Nanobody design against an OsmC family protein

The target is an OsmC family protein from a Bacillota bacterium: MDVNLKLNGAWFDAANAKGAKIKLGTGQEDGVSPMEAVLMAAGGCSGIDIVSILEKMRQPLEGLEIIVSGQRRENYPKYFQDIFIKYVLTGRLDADKVQRAIDLSLEKYCSVTNGLEPKAKITYEFVINNEGGFS

The starting nanobody, numbered sequentially along its chain: QVQLQESGGGLVQAGGSLRLSCAASGTFFSIFSMGWYRQAPGKQREWVAGISPKGSTNYADFVKGRFTISRDNAKNTVFLQMNSLKPEDTAVYYCNRIGAYYGPRPVPWGKGTQVTVSS

Computed backbone of the complex, before any changes:
């Protein structure tokens, strides 16, 4: 697996072999920082696993949004010490199966989060949205 | 993280109306289902109304047709329009996120807003 990054002013134009592109750098409205890209990778990797696992569990997932937060070390190198992932799911889902799917991803399948550990402590929460009326 | 502030309560005669507001602080308000709850003295907090991120609504049977929940995602605000109020609607009203939750950071309840309906 190879990716290409080309310096362009104050940022990098990054591409994969298929030509899919992102801008890496600070100071661009439509760019992402490298540290933001790490958070996006943690959420995306685990999210893909969760979608697949819930499908196999016959859980009818209608939507998934993921918010990822990171707390960096105060001193250099300022890598993430804590990463918190919030999974917001929509559908008629069993909460125990959702928890199991997230645990399977984070413990076994998600290479990004496992690669960040143990330096980053990874924790999560989830909410199963409904149309209202049940707490 | 998320903080909730209810307002708009007060004293009103039976048959009257009030409009409650719930201001939510924090990010990503627009992706959560939100609800209104109430608690009368000596009773358990009970669900009143809910609204999904896309605006789908649901109501408890005891408010049938009298209350309307709405939201303004740009202002991180949920509303409860209360019409045809009855003395039995007297309670402290609360808002909160609704739905099954697992994690270390549940949204704490706000102070609520008192609604008092005189006969």

Every structure and every effect on binding here is a computational judgment from a model of the interface, not a measurement.

Q: What happens with the swap Arg97Pro in the binder's CDR3?

A: Predicted affinity is lower than that of the starting design, which remains the parent sequence. Neither molecule can be placed reliably on the target, so no contacts explain the difference.

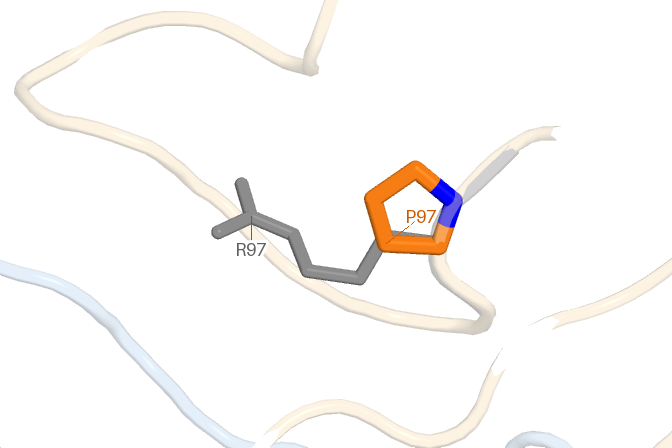
Arg97Pro, with the old binder laid onto the new pose, shows the old side chain in gray and the new in orange, while target residues, blue in close-ups, are too distant to draw. Only one of the repeated predictions is pictured each time, with dashes for its possible hydrogen bonds; a bond that most other predictions lack is treated as absent in the text.

Q: How does Arg105Phe, further along CDR3, compare?

A: It scores below the parent sequence. A positive charge gives way to an aromatic ring, but the binding position is uncertain with either.

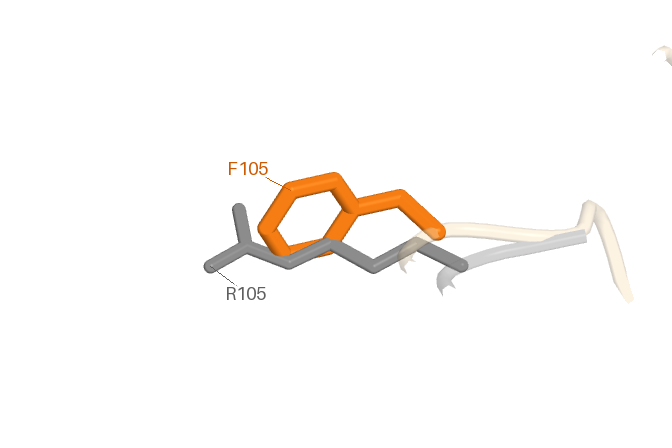
Arg105Phe, with the old binder laid onto the new pose and no target residue near enough to draw.

Q: What about two CDR3 swaps together, Tyr102Val and Arg105Ile?

A: Predicted affinity decreases. Both new side chains are branched and hydrophobic, but without a dependable pose the cause is unknown. The parent sequence stays.

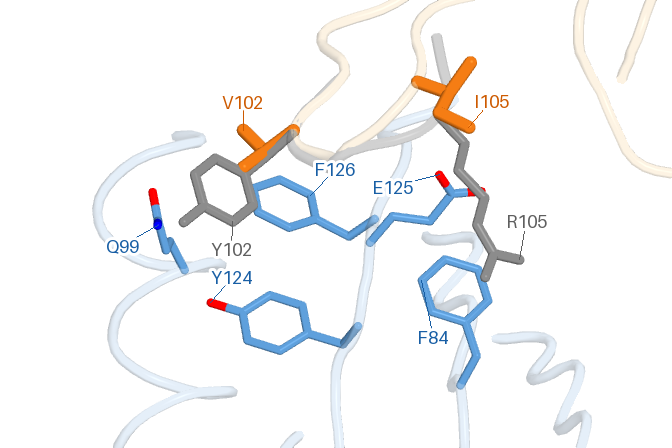
Tyr102Val and Arg105Ile with target Phe84, Gln99, Tyr124, Glu125 and Phe126.

Q: What does Pro104Asp do in the same loop?

A: This trial also scores below the parent sequence. Trading rigid proline for a more flexible, acidic residue leaves the pose unresolved.

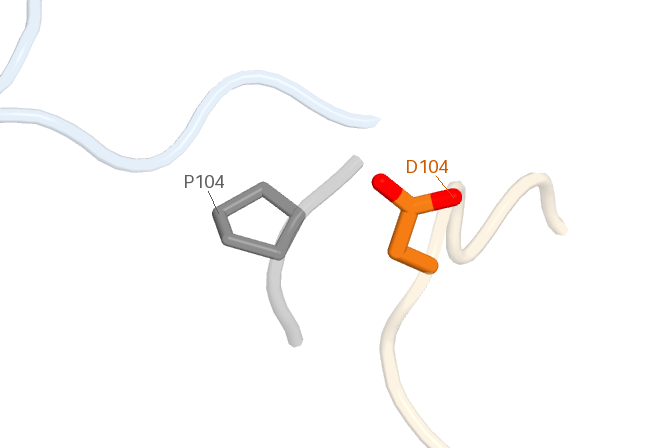
Pro104Asp, with the old binder overlaid on the new pose and no target residue within drawing range.

Q: And Ile98Trp, also in CDR3?

A: Predicted affinity is far higher, and this becomes the parent sequence. Where no reliable pose existed, binder Trp98 now lies against target loop residues Asn130 and Glu131 and forms a backbone-to-backbone hydrogen bond with Asn130. The broad indole ring probably offers this loop a surface that isoleucine cannot, helping the two backbones align.

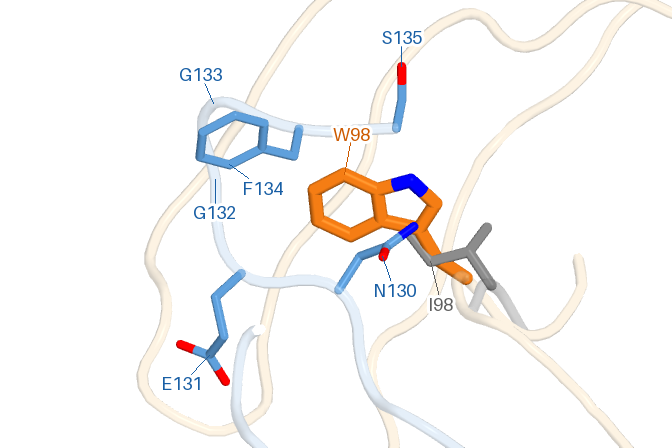
Ile98Trp with the target stretch from Asn130 to Ser135.

Q: What follows from Ser33Asn in CDR1 with Tyr101Phe in CDR3?

A: The pair scores far below the parent sequence, and the pose becomes uncertain. In the parent, binder Ser33 nestles against target Asn129, hydrogen bonds to it through its own backbone, and also bonds to the backbone of target Asn130. Binder Tyr101 hydrogen bonds to target Glu125. Asparagine may fit poorly in serine's place, but this trial cannot separate the swaps.

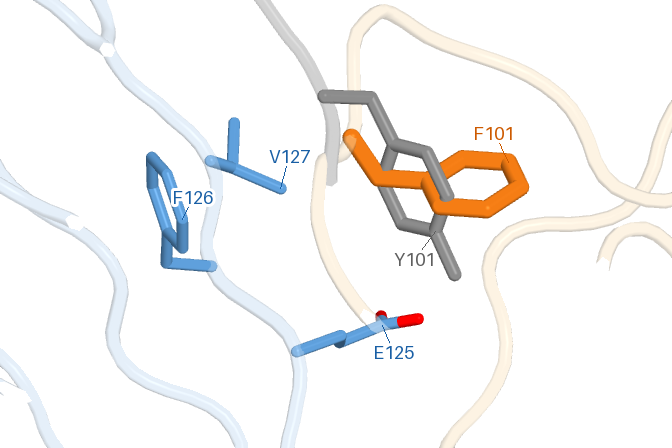
Tyr101Phe with target Glu125, Phe126 and Val127.

Q: How do Ile31Val in CDR1 and Tyr101Trp fare together?

A: Predicted affinity is lower. Binder Ile31 touches target strand residues Glu65, Ile67 and Val88, whereas the shorter valine reaches only Glu65, keeping its backbone bond to target Asn129. Binder Trp101 retains the hydrogen bond to target Glu125 and adds contact with Val127. Meanwhile, binder Phe32 and Ala100 lose their packing against target Val127 and Ile128, respectively. Thinner hydrophobic coverage is a plausible cause.

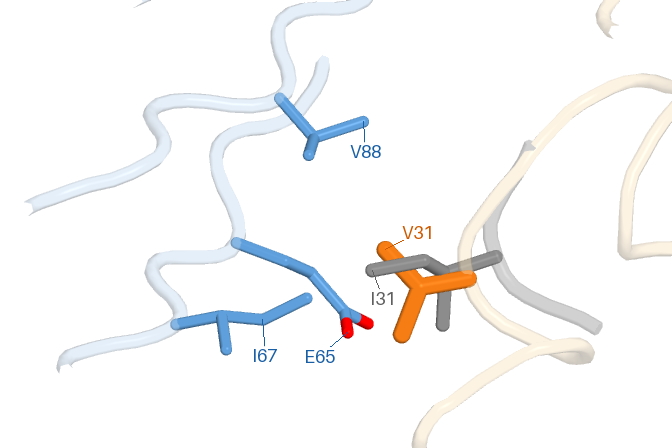
Ile31Val with target Glu65, Ile67 and Val88.

Q: What is the effect of Phe32Ile in CDR1 with Arg105His?

A: Predicted affinity decreases. Binder Phe32 spans target Ile67, Val88 and Val127, and isoleucine gives up Ile67. Binder Arg105 only grazes target Glu125, while His105 rests on target Phe84, and binder Tyr101 gains contact with target Val127. These additions may not make up for removing a ring from the hydrophobic patch.

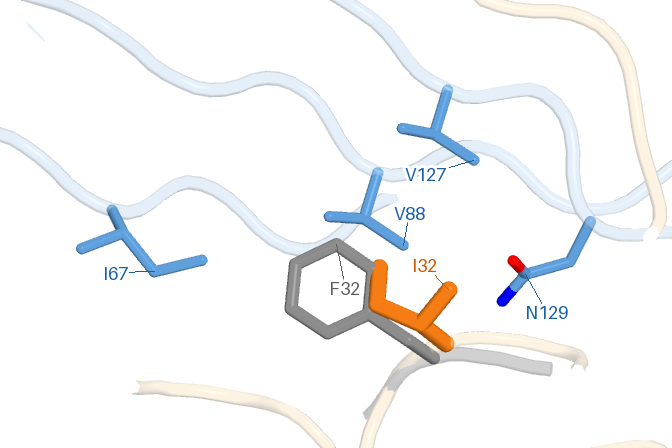
Phe32Ile with target Ile67, Val88, Val127 and Asn129.

Q: What if the neighboring CDR3 tyrosines both change, as Tyr101His and Tyr102Asp?

A: Predicted affinity is far lower, with no trustworthy pose. In the parent sequence, binder Tyr101 bonds to target Glu125, while Tyr102 lies against target Gln99, Tyr124 and Phe126, hydrogen bonding to Gln99 and pairing backbones with Phe126. A short, negative aspartate may suit that site poorly, though the histidine could also contribute.

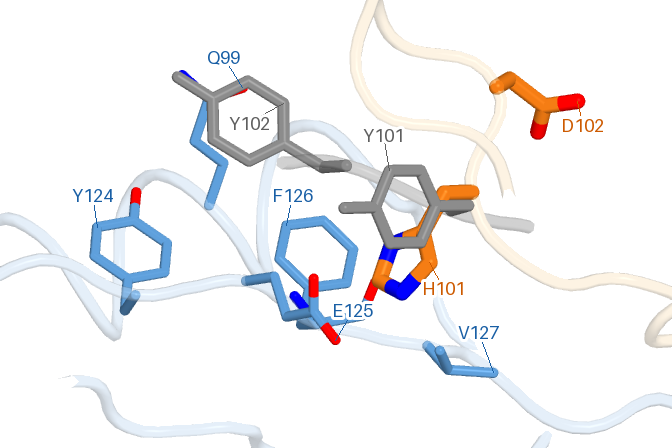
Tyr101His and Tyr102Asp, laid onto the earlier design's pose, with target Gln99 and Tyr124 through Val127.

Q: Where do Phe28Tyr in CDR1 and Tyr102Arg lead?

A: The pair scores above the parent sequence, and both swaps carry forward. Binder position 28 touches target Ile67 with either ring. Binder Arg102 keeps the bonds to target Gln99 and Phe126, leaves Tyr124, and reaches the target's helical Ala95 and Asp96, forming a salt bridge with Asp96. Binder Ala100 stops packing against target Ile128. The new charge pair is the likeliest explanation, although the swaps are not tested separately here.

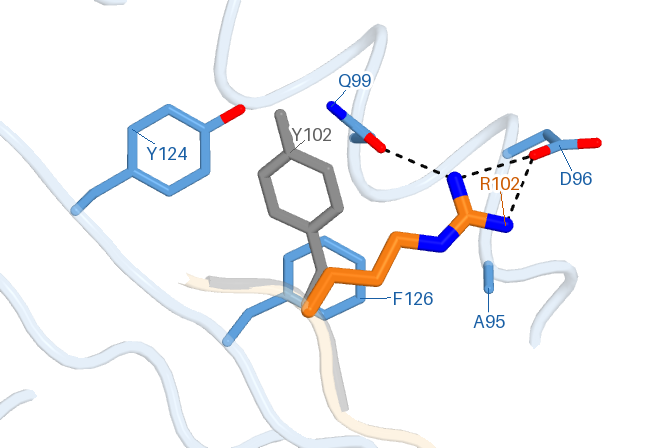
Tyr102Arg with target Ala95, Asp96, Gln99, Tyr124 and Phe126.

Q: What does Arg102Gln do on its own?

A: Predicted affinity is lower than that of the new parent sequence. Glutamine preserves the hydrogen bond to target Gln99 and the contacts with Phe126, but loses Ala95 and Asp96, salt bridge included. This single swap suggests that arginine's reach and positive charge matter here.

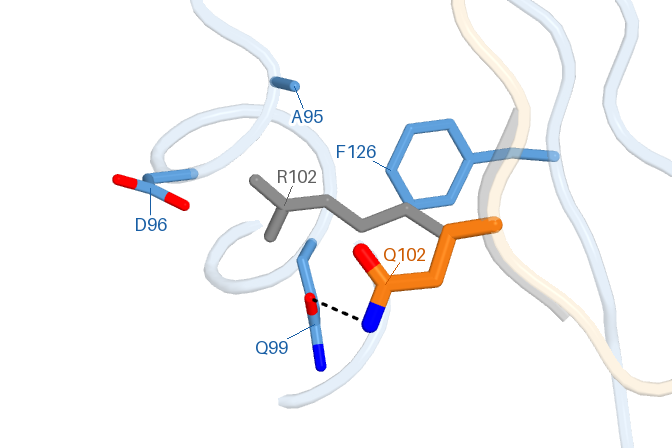
Arg102Gln with target Ala95, Asp96, Gln99 and Phe126.

Q: How about Ser33Leu with Asn58Lys in CDR2?

A: Predicted affinity decreases sharply. Binder Leu33 still touches target Asn129 but makes neither of serine's hydrogen bonds. Binder Lys58 settles against target Gly132, which asparagine only brushes. Binder Trp98 gains target Phe134 but loses its backbone bond to Asn130, binder Ser56 loses its bond to target Gly132, and binder Phe32 leaves target Val127. A bulky residue at position 33 may displace the target loop.

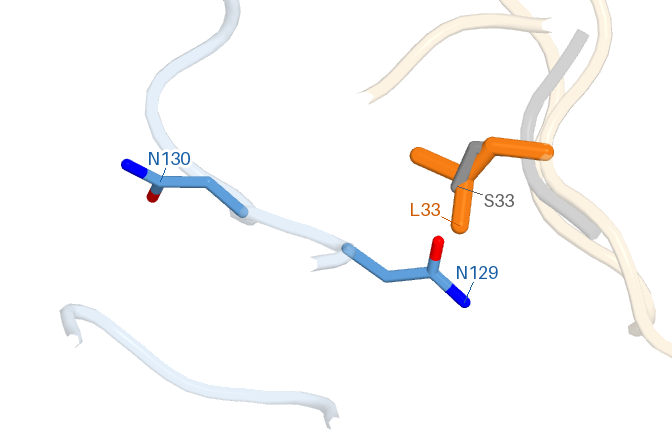
Ser33Leu with target Asn129 and Asn130.

Q: What comes of Ala100Phe with Tyr101Trp in CDR3?

A: This trial scores far below the parent sequence. Binder Phe100 keeps alanine's backbone bond to target Ile128 and adds packing against Ala95, Phe126 and Ile128. Binder Trp101 still bonds to target Glu125 but shifts its packing to Val127, and binder Arg97 gains a salt bridge to that glutamate. However, binder Arg102 now leans on target Gln99 instead of Ala95 and Asp96, and binder Ser56 loses its bond to target Gly132. The two large rings may gain local contact at the expense of the overall fit.

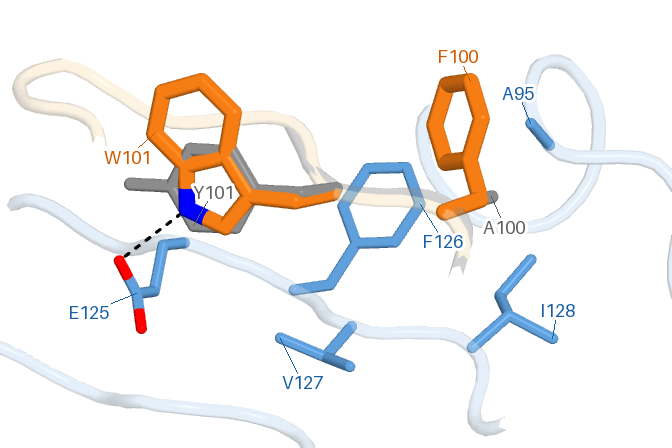
Ala100Phe and Tyr101Trp with target Ala95 and Glu125 through Ile128.

Q: What happens when Ser33Lys accompanies Gly103Glu in CDR3?

A: Predicted affinity is much lower, and the binder can no longer be placed with confidence. Lysine is far longer than the serine beside target Asn129 and Asn130. Binder Gly103 scarcely meets target Tyr124 and Glu125, but its flexibility could matter to the loop's shape, so either swap may be responsible.

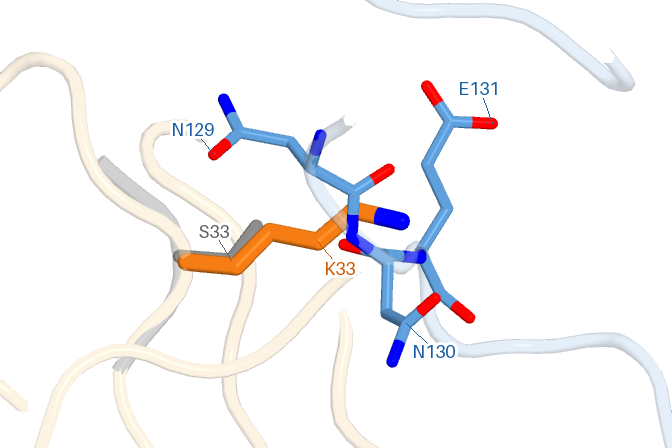
Ser33Lys, laid onto the earlier design's pose, with target Asn129, Asn130 and Glu131.

Q: And Ser33Asp with Arg102Leu?

A: The pair scores far below the parent sequence, again without a reliable pose. Leucine cannot form arginine's salt bridge to target Asp96, and aspartate lacks serine's hydroxyl to donate a hydrogen bond to the backbone of target Asn130. Two anchors may be disturbed at once.

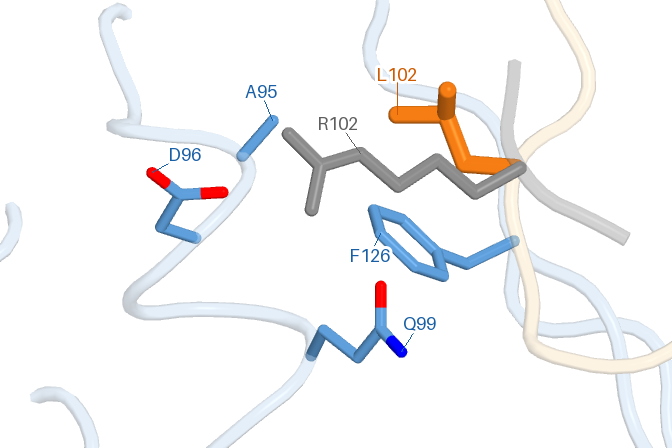
Arg102Leu with target Ala95, Asp96, Gln99 and Phe126.

Q: How does Ala100Glu with Tyr101Phe compare?

A: Predicted affinity increases, and both swaps enter the parent sequence. Binder Glu100 keeps the backbone bond to target Ile128 and adds contact with Ala95. Binder Phe101 gives up the hydrogen bond to target Glu125 but lies against both Glu125 and Val127, while the backbone of binder Arg105 gains a bond to that glutamate. Neither swap can take sole credit. Still, the tyrosine hydroxyl looks dispensable, which points toward Ser33Asn as the trouble in the earlier trial containing Tyr101Phe.

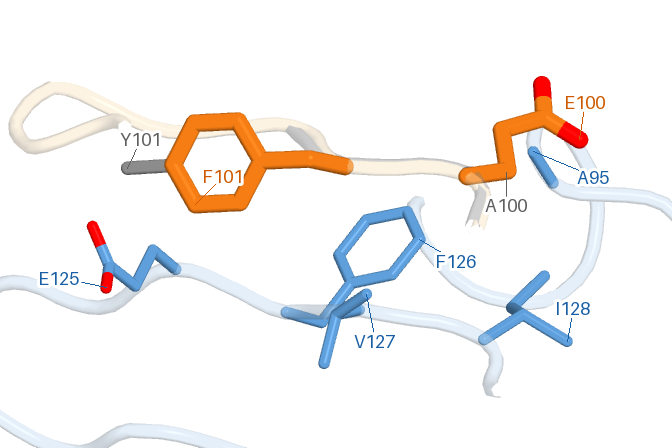
Ala100Glu and Tyr101Phe with target Ala95 and Glu125 through Ile128.

Q: What do Trp98Leu and Phe101Leu do together?

A: Predicted affinity is far lower, so the parent sequence stands. Binder Leu101 keeps the same target partners, but Leu98 retains only target Gly132, losing Asn130, Glu131 and the backbone bond. Binder Asn58 replaces Ser56 in bonding to target Gly132, binder Phe32 loses target Val127, and binder Arg97 comes near the likewise positive target Lys86. The lost indole probably matters most, though it is not isolated here.

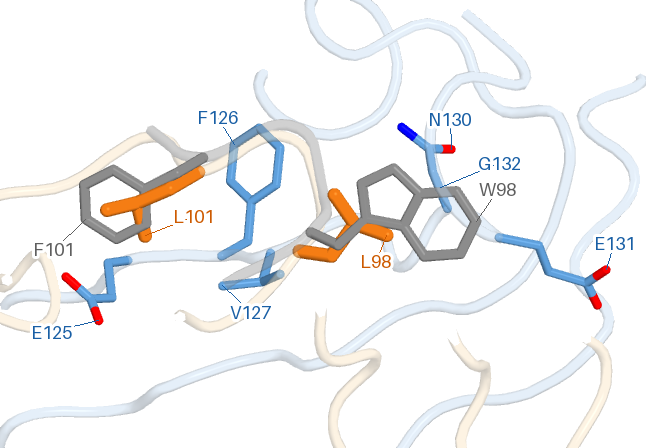
Trp98Leu and Phe101Leu with target Glu125 through Val127 and Asn130 through Gly132.

The best design overall carries Phe28Tyr, Ile98Trp, Ala100Glu, Tyr101Phe and Tyr102Arg, with a confidently modelled interface and far higher predicted affinity than the start: QVQLQESGGGLVQAGGSLRLSCAASGTYFSIFSMGWYRQAPGKQREWVAGISPKGSTNYADFVKGRFTISRDNAKNTVFLQMNSLKPEDTAVYYCNRWGEFRGPRPVPWGKGTQVTVSS

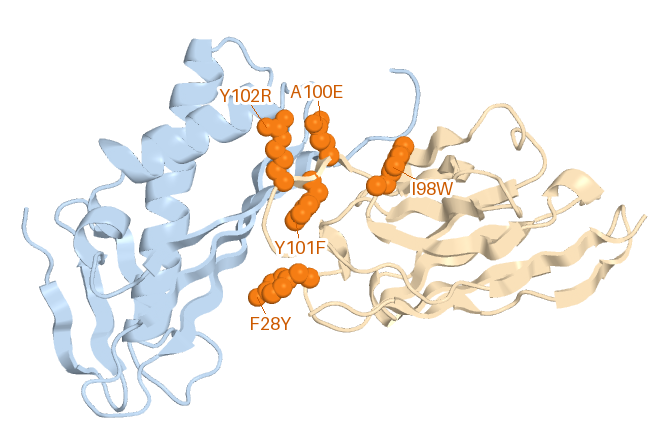
The whole final complex, with the target pale blue, the binder pale orange and side chains that differ from the start as orange spheres.

The predictions favor a binder whose CDR3 runs along the target's last strand and the loop beyond, pairing the backbones of binder positions 98, 100 and 102 with target Asn130, Ile128 and Phe126. The clearest side-chain preferences are tryptophan at 98, against the loop, and a long, positive arginine at 102, reaching target Asp96. Glutamate at 100 and phenylalanine at 101 are favored as a pair. Binder Tyr28, Ile31 and Phe32 cover the hydrophobic patch of target Ile67, Val88 and Val127, the small, polar binder Ser33 fits beside target Asn129, and binder Ser56 and Thr57 hydrogen bond to target Gly132 and Gly133.

The predictions disfavor removing the charge at binder position 102 and, on the evidence of paired swaps, replacing Ser33 with anything larger, shrinking positions 31, 32 or 98, or combining Phe100 with Trp101. Added contacts seem to help little when they displace the ones that hold the binder in place.